Minibinder design against all-trans-phytoene synthase

The target is all-trans-phytoene synthase from Pseudomonadota, possibly a single domain of the enzyme.

Target sequence: MAIVDGMEMDVPQDIRAPDLATLDLYCDRVASAVGRLSVRVFGLPRDDGILLAHHLGRALQLTNILRDVDEDADLGRLYLPREGLLHAGITSTDPLKVVTDPALPKVCASLVARARAHFEKADEVMGRNRRRVVRAPRIMSKYYRAILELLVARGFAAPRAPVRLNKMARIAIVLRYAFI

Starting binder sequence: SKYDEFFRRAREGVRRMLERVARGEIDTPEEIMRALAEIRDKLYEALGLDPEFVAEIDAAFSVGVSIALN

This is the structural model for those sequences.
Amino acid sequence: MAIVDGMEMDVPQDIRAPDLATLDLYCDRVASAVGRLSVRVFGLPRDDGILLAHHLGRALQLTNILRDVDEDADLGRLYLPREGLLHAGITSTDPLKVVTDPALPKVCASLVARARAHFEKADEVMGRNRRRVVRAPRIMSKYYRAILELLVARGFAAPRAPVRLNKMARIAIVLRYAFI
Amino acid sequence: SKYDEFFRRAREGVRRMLERVARGEIDTPEEIMRALAEIRDKLYEALGLDPEFVAEIDAAFSVGVSIALN
Repeated sequence: MAIVDGMEMDVPQDIRAPDLATLDLYCDRVASAVGRLSVRVFGLPRDDGILLAHHLGRALQLTNILRDVDEDADLGRLYLPREGLLHAGITSTDPLKVVTDPALPKVCASLVARARAHFEKADEVMGRNRRRVVRAPRIMSKYYRAILELLVARGFAAPRAPVRLNKMARIAIVLRYAFI
Repeated sequence: SKYDEFFRRAREGVRRMLERVARGEIDTPEEIMRALAEIRDKLYEALGLDPEFVAEIDAAFSVGVSIALN
């Protein structure tokens, strides 16, 4: 998505297995774009705007990290957190070695759980606000949540087929959430 | 209210657009999003909605275009 993809252009070229604190700062840059989307349409209380940006931004960025793990590795990048790699017994930080490691699904499962929790918190914030003011972030949330669940269904063991929502699924999200 | 009328007419426009899709008259995500934009623009013109509401719908539409064409 252009909004989320545009934010990734500010990331340093050689991110390899950041610690969780560094990953969180990276996710925070994505949160600012979500916040601008929510605040610019007015009517969202400031505290809820901050919470939505925080949770939805992290959910979206973690989903992108999980979706793009092979593409990132081809560019010499690895956004998977060092703590997760070590917990799974992966000691290399070489992106190409990491993405072919049979323990990779364990690392990814931890990030899936984090992403799901963030989606749930984002849904709580959106659910307590008027539909009018959360339309845009809700569409974004539903789209990326659907991507995340396709990734889980495919699994994370190499080799990994690319995931993409089909045309009808994308249109259904738009119709369901933009025009009602 | 004008907001309720917007969504009532938008749903009718969407229904008619979906009939065109079913008949094969439009098919691609680009064509569908263009048809939705036309419905939106005609309703903006007809109903004189406040700028805050227009901005909210335009933001949702922009996100919708992005995911539909991705």

All structures here are computed, and each change in binding is a prediction rather than a measurement.

1. I32V reduces predicted binding relative to the starting design, which is the first template (the best design so far, on which each mutant is built). I32, in the binder's second helix, rests against the target's I171. The mutant cannot be placed reliably on the target, but valine is a carbon shorter and may leave this hydrophobic contact loose.

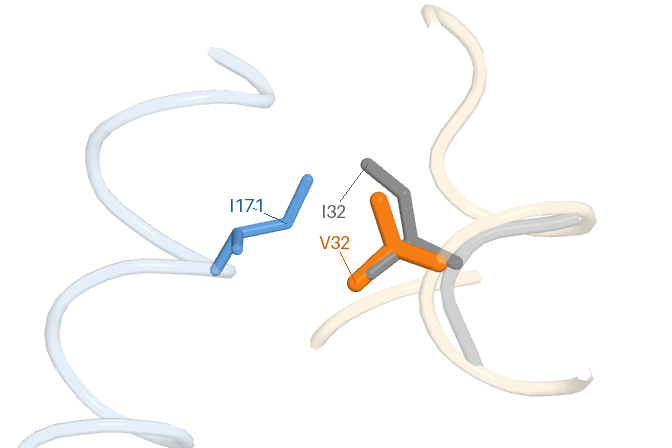
I32V beside the target's I171, with the old side chain in gray, the new one in orange and target residues in blue. Only one of the repeated predictions is pictured each time, with dashes for its possible hydrogen bonds; a bond that most other predictions lack is treated as absent in the text.

2. A60W with A68K gives a large predicted loss. Both sites are in the third helix, where A60 lies against the target's R135 and A136 and the backbone of A68 hydrogen-bonds to the target's R170. No dependable model of the complex emerges. Tryptophan may be too big for the alanine's place, and lysine may be repelled by the target's K167 and R170; either could be responsible.

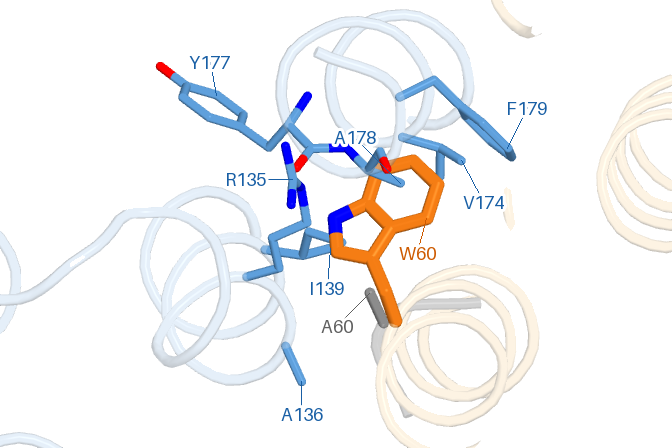
A60W overlaid on the template's pose, with target residues including R135, A136, A178 and F179.

3. With E56W and I67S, predicted binding falls sharply. In the template's third helix, E56 forms a salt bridge with the target's R132, and I67 nestles among the target's I139, Y143, I173 and V174. The mutant's position is uncertain. It gives up both a charge pair and a well-surrounded hydrophobic side chain, and the two effects cannot be separated.

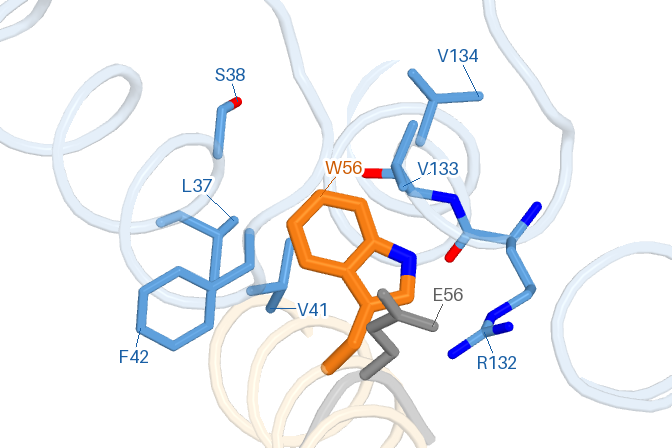
E56W overlaid on the template's pose, near the target's V41, F42, R132 and V133.

4. F61H on its own causes a large predicted loss. F61, in the third helix, meets the target's F179 in a contact between two nonpolar rings. The mutant has no trustworthy bound model, but histidine is smaller and more polar, so the likely lesson is that a ring alone is not enough here.

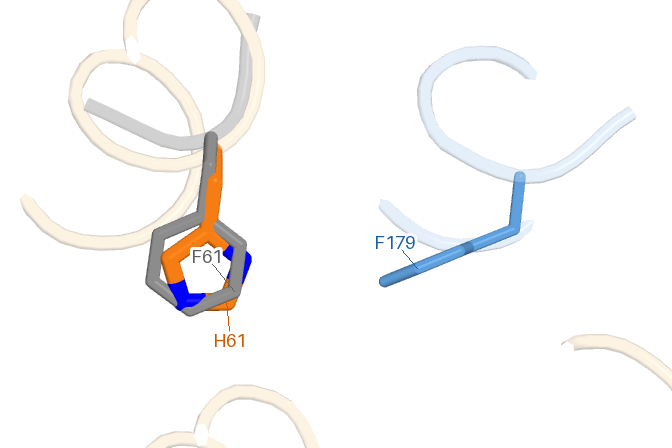
F61H next to the target's F179.

5. Y3Q and D27W together greatly reduce predicted binding. Y3, in the first helix, only grazes the target's R132. D27, in the loop after that helix, holds the target's K167 through a salt bridge and a backbone hydrogen bond. Tryptophan cannot make the salt bridge, but with two mutations and no reliable placement, the cause remains open.

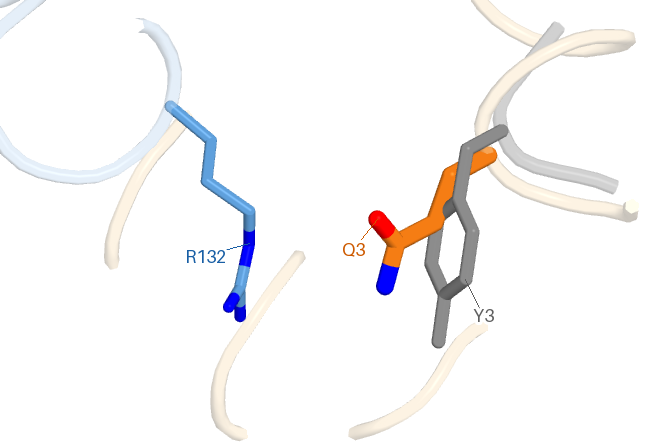
Y3Q near the target's R132.

6. The L36V mutant shows a predicted loss. From the second helix, L36 reaches the target's L175 and F179. How the mutant sits is unresolved. Valine is shorter, branches close to the backbone and is less comfortable in a helix, so it may fail to fill the same space.

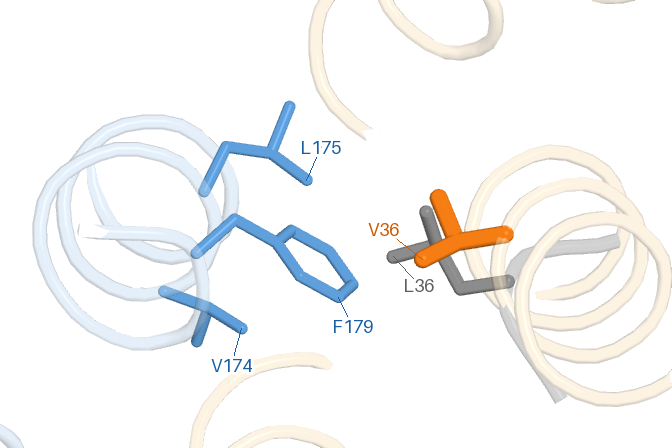
L36V with the target's V174, L175 and F179.

7. A68V improves predicted binding. Near the end of the third helix, A68 offers a backbone hydrogen bond to the target's R170. V68 bonds through its backbone to the target's K167 instead, and lays its side chain against R170 and I171. This added nonpolar contact appears to outweigh what disappears elsewhere: the salt bridge from the binder's D27 to K167, and the contacts of its M33 and I67 with the target's V174 and I139, respectively. The mutant becomes the template.

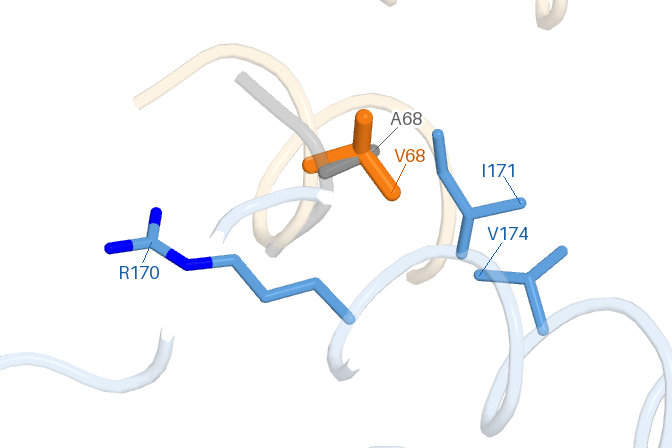
A68V among the target's R170, I171 and V174.

8. Combining E56Q with I67M brings a large predicted loss. Q56 stays against the target's R132, with a hydrogen bond in place of the salt bridge. M67 keeps the backbone bond to the target's R170 and the contact with Y143, but touches I139 rather than V174. These modest shifts do not readily explain so large a drop, although flexible methionine may fit less snugly than isoleucine.

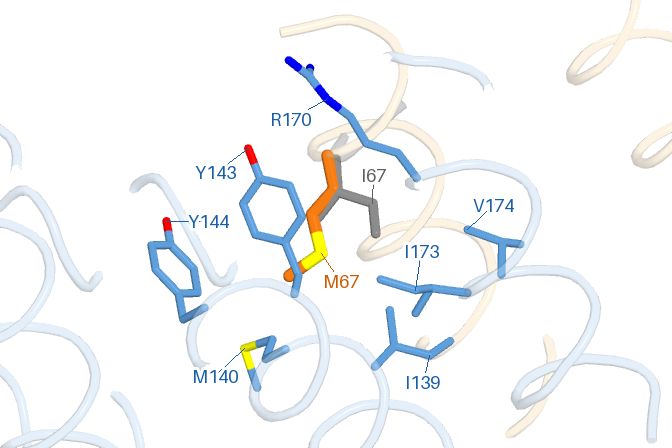
I67M surrounded by target residues including I139, Y143, R170 and V174.

9. Predicted binding is much reduced by F61I with I67Y. In the template, F61 contacts the target's F179, and I67 contacts its Y143 and V174. The mutant finds no convincing position. Isoleucine removes the ring at 61, while tyrosine brings bulk and a hydroxyl into a largely hydrophobic site at 67, and either may be harmful.

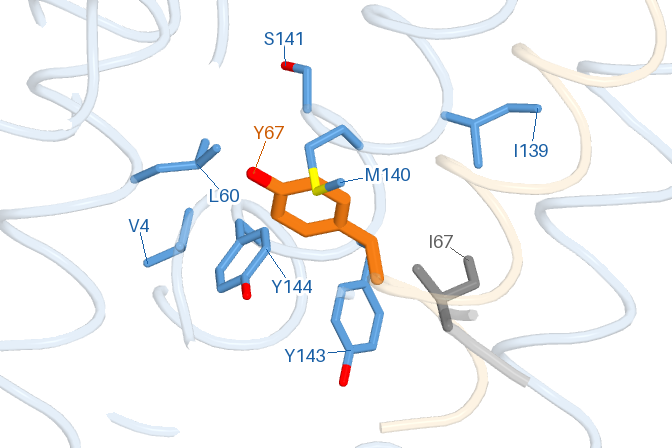
I67Y overlaid on the template's pose, with target residues including I139, M140, Y143 and Y144.

10. S66V with the reversion V68A produces a large predicted loss. Position 66, in the third helix, makes no lasting contact with the target as either serine or valine. A68 gives up the side-chain contacts with the target's R170 and I171, and its backbone bond returns to R170. The binder's D27 and M33 regain their original contacts. Undoing A68V plausibly accounts for part of the loss, and the contacts do not show what V66 adds to it.

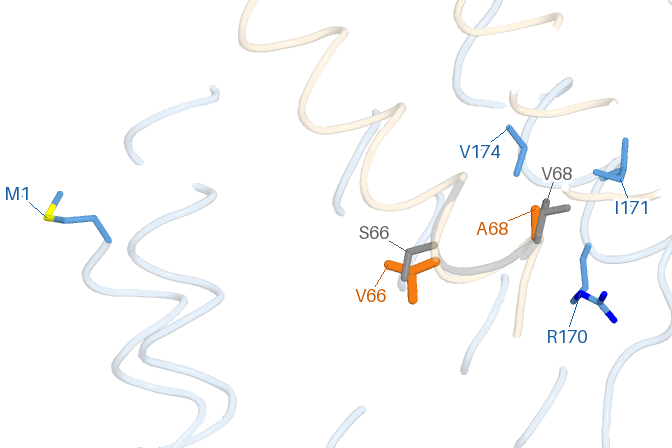
V68A and S66V, with the target's M1, R170, I171 and V174.

11. For D50S with E56K, the result is a large predicted loss. D50, in the loop before the third helix, and E56 both form salt bridges with the target's R132. S50 has no steady partner, and K56 touches the target's V133 instead. The binder's F7 also loses the target's I180, and V68 loses its bond to the target's K167. Removing both acids and putting a positive charge near an arginine is a likely cause.

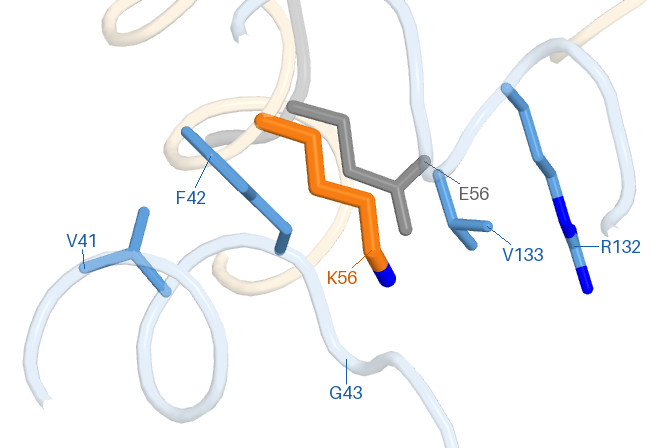
E56K near the target's F42, R132 and V133.

12. V68I sharply reduces predicted binding. I68 still touches the target's R170 and I171 and also reaches V174, but the backbone hydrogen bond to K167 is gone. The binder's neighboring I67 trades V174 for the target's I139 and R170. The extra carbon seems to shift the end of the helix, suggesting that exact fit matters more here than added hydrophobic surface.

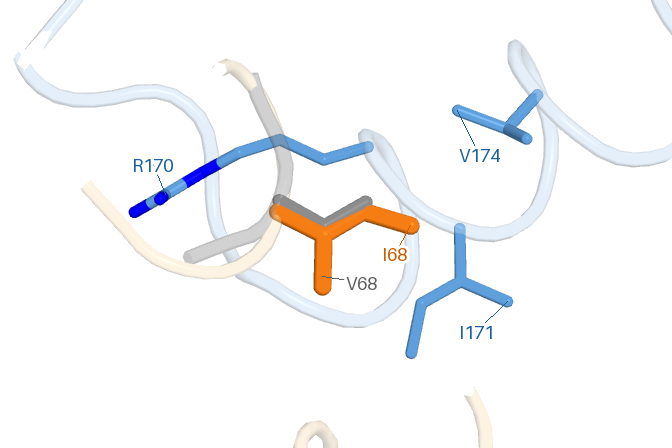
V68I against the target's R170, I171 and V174.

13. E56S with V68A leaves predicted binding essentially unchanged. S56 has no salt bridge, but stays against the target's R132 and hydrogen-bonds to its backbone and to the target's R135. A68 again bonds to the target's R170, and the binder's D27 and M33 recover their contacts. Since valine alone is favored over alanine at 68, serine may be making up the difference, which would mean that 56 need not be acidic. The template is retained.

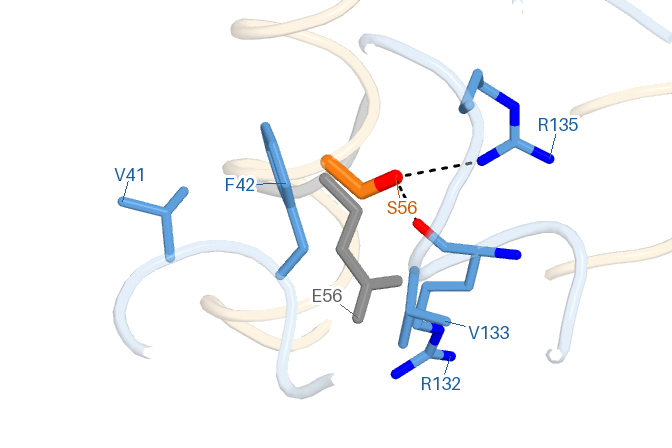
E56S with target residues including F42, R132 and R135.

14. E52D paired with A59P leads to a large predicted loss. Both are third-helix sites at the margin of the interface: E52 brushes the target's R132, and A59 its V41 and A136. The mutant's binding mode is uncertain. Proline lacks the backbone NH that a helix needs, so distortion of this helix is a reasonable guess, though E52D is not tested separately.

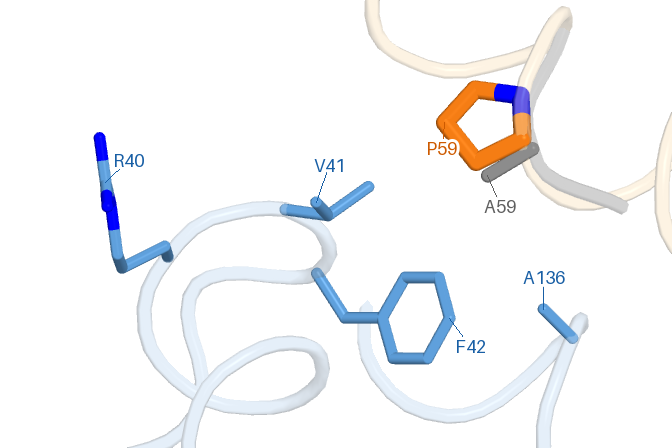
A59P near the target's R40, V41, F42 and A136.

15. E56Q with S66N yields a predicted gain. Q56 exchanges the salt bridge for a hydrogen bond to the target's R132, still lies against it, and adds a hydrogen bond to the backbone of the target's F42. N66 lightly touches the target's M1 and A2, where serine had no steady contact. Either amide could be the source of the gain. E56Q also appears in mutant 8, so I67M now looks the likelier cause of that loss. This mutant is the new template.

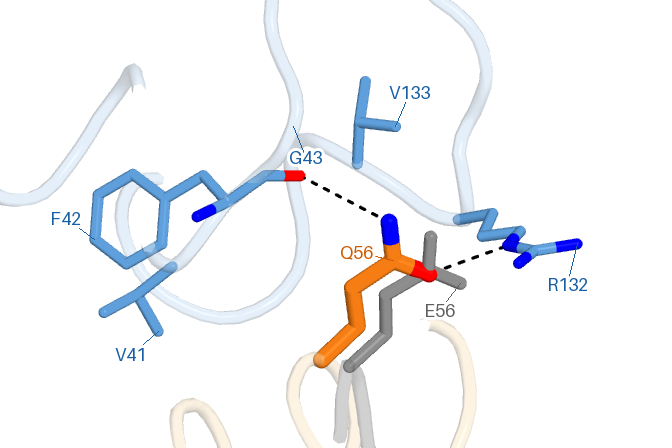
E56Q among target residues including F42, G43 and R132.

16. With V14I and R40K, predicted binding is improved. In the first helix, I14 keeps valine's contact with the target's L175 and extends to F179. In the second helix, K40 just reaches F179, whereas R40 had no stable contact. The binder's I57 and A60 also gain contacts with the target's R135 and A178, respectively. Fuller packing around F179 may be the reason, though neither mutation is isolated. Both are carried into the template.

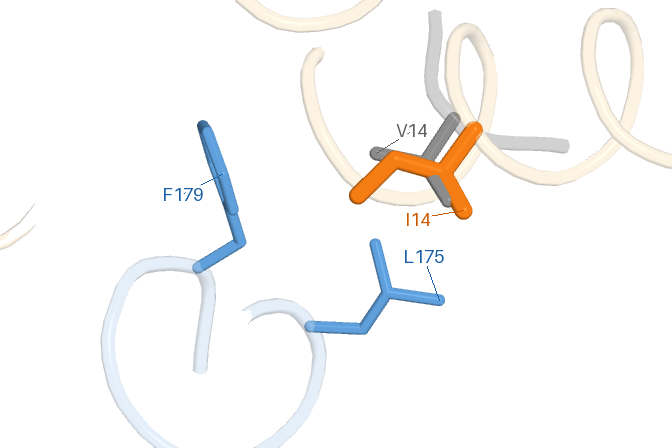
V14I beside the target's L175 and F179.

17. N66V together with V68A greatly reduces predicted binding. In the current template, N66 lies against the target's M1 and A2 and hydrogen-bonds to the backbone of A2; V66 keeps only the contact with M1. A68 again gives up valine's hold on the target's K167 and I171, and the binder's F7 loses the target's I180. Contacts recovered by the binder's L18, D27 and M33 apparently do not compensate. As in mutant 10, the shares of V66 and A68 cannot be told apart.

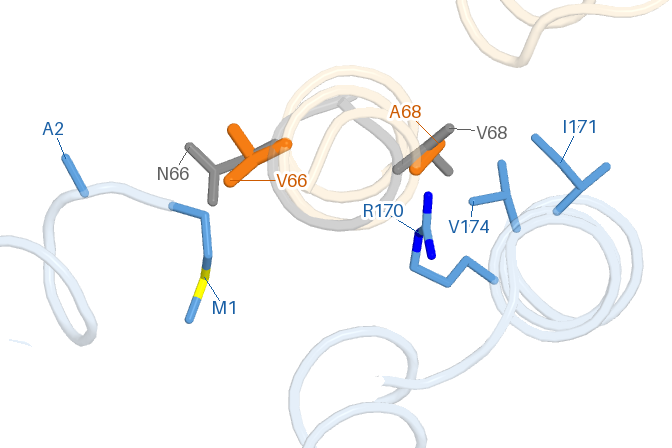
V68A and N66V, with the target's M1, A2, R170, I171 and V174.

The best design overall is mutant 16, which carries V14I, R40K, E56Q, S66N and A68V. Its predicted binding is greatly improved over the start, and its interface is modelled with confidence.

Final binder sequence: SKYDEFFRRAREGIRRMLERVARGEIDTPEEIMRALAEIKDKLYEALGLDPEFVAQIDAAFSVGVNIVLN

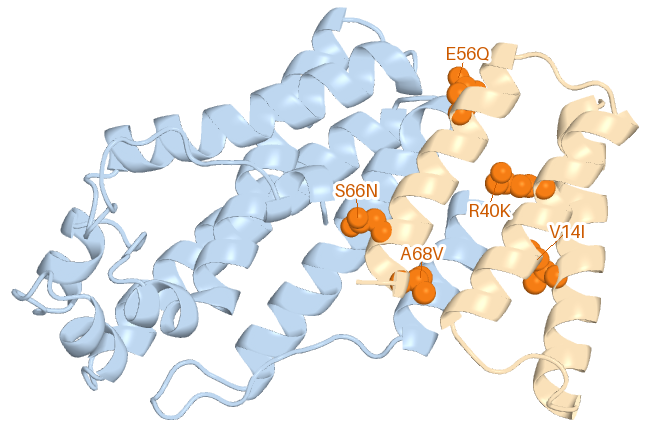
The final complex, with the target in pale blue, the binder in pale orange and side chains that differ from the start as orange spheres.

The predictions favor a binder that covers the target's I171, L175 and F179 with well-fitted hydrophobic side chains. The binder's F7, I14, I32, L36 and F61 do this job, and shortening 32 or 36 to valine or putting histidine at 61 is disfavored. Along the third helix, A60 sits close to the target's R135, A136 and A178, V63 covers I139 and M140, and I67 meets Y143. Every mutant that replaces A60 or I67 has a large predicted loss, though always with a second mutation present. At binder position 68, beside the target's R170 and I171, valine is preferred to both alanine and isoleucine.

At the polar edges, the favored design keeps D50 paired with the target's R132 and uses neutral hydrogen-bonding side chains at binder positions 56 and 66, with Q56 by R132 and N66 by the target's A2. The salt bridges from the binder's E56 and D27 appear dispensable. On the weaker evidence of double mutants, the predictions argue against stripping the acids around R132 while adding a positive charge, against bulky aromatics at binder positions 60 and 67, against valine at 66, and against proline within the third helix.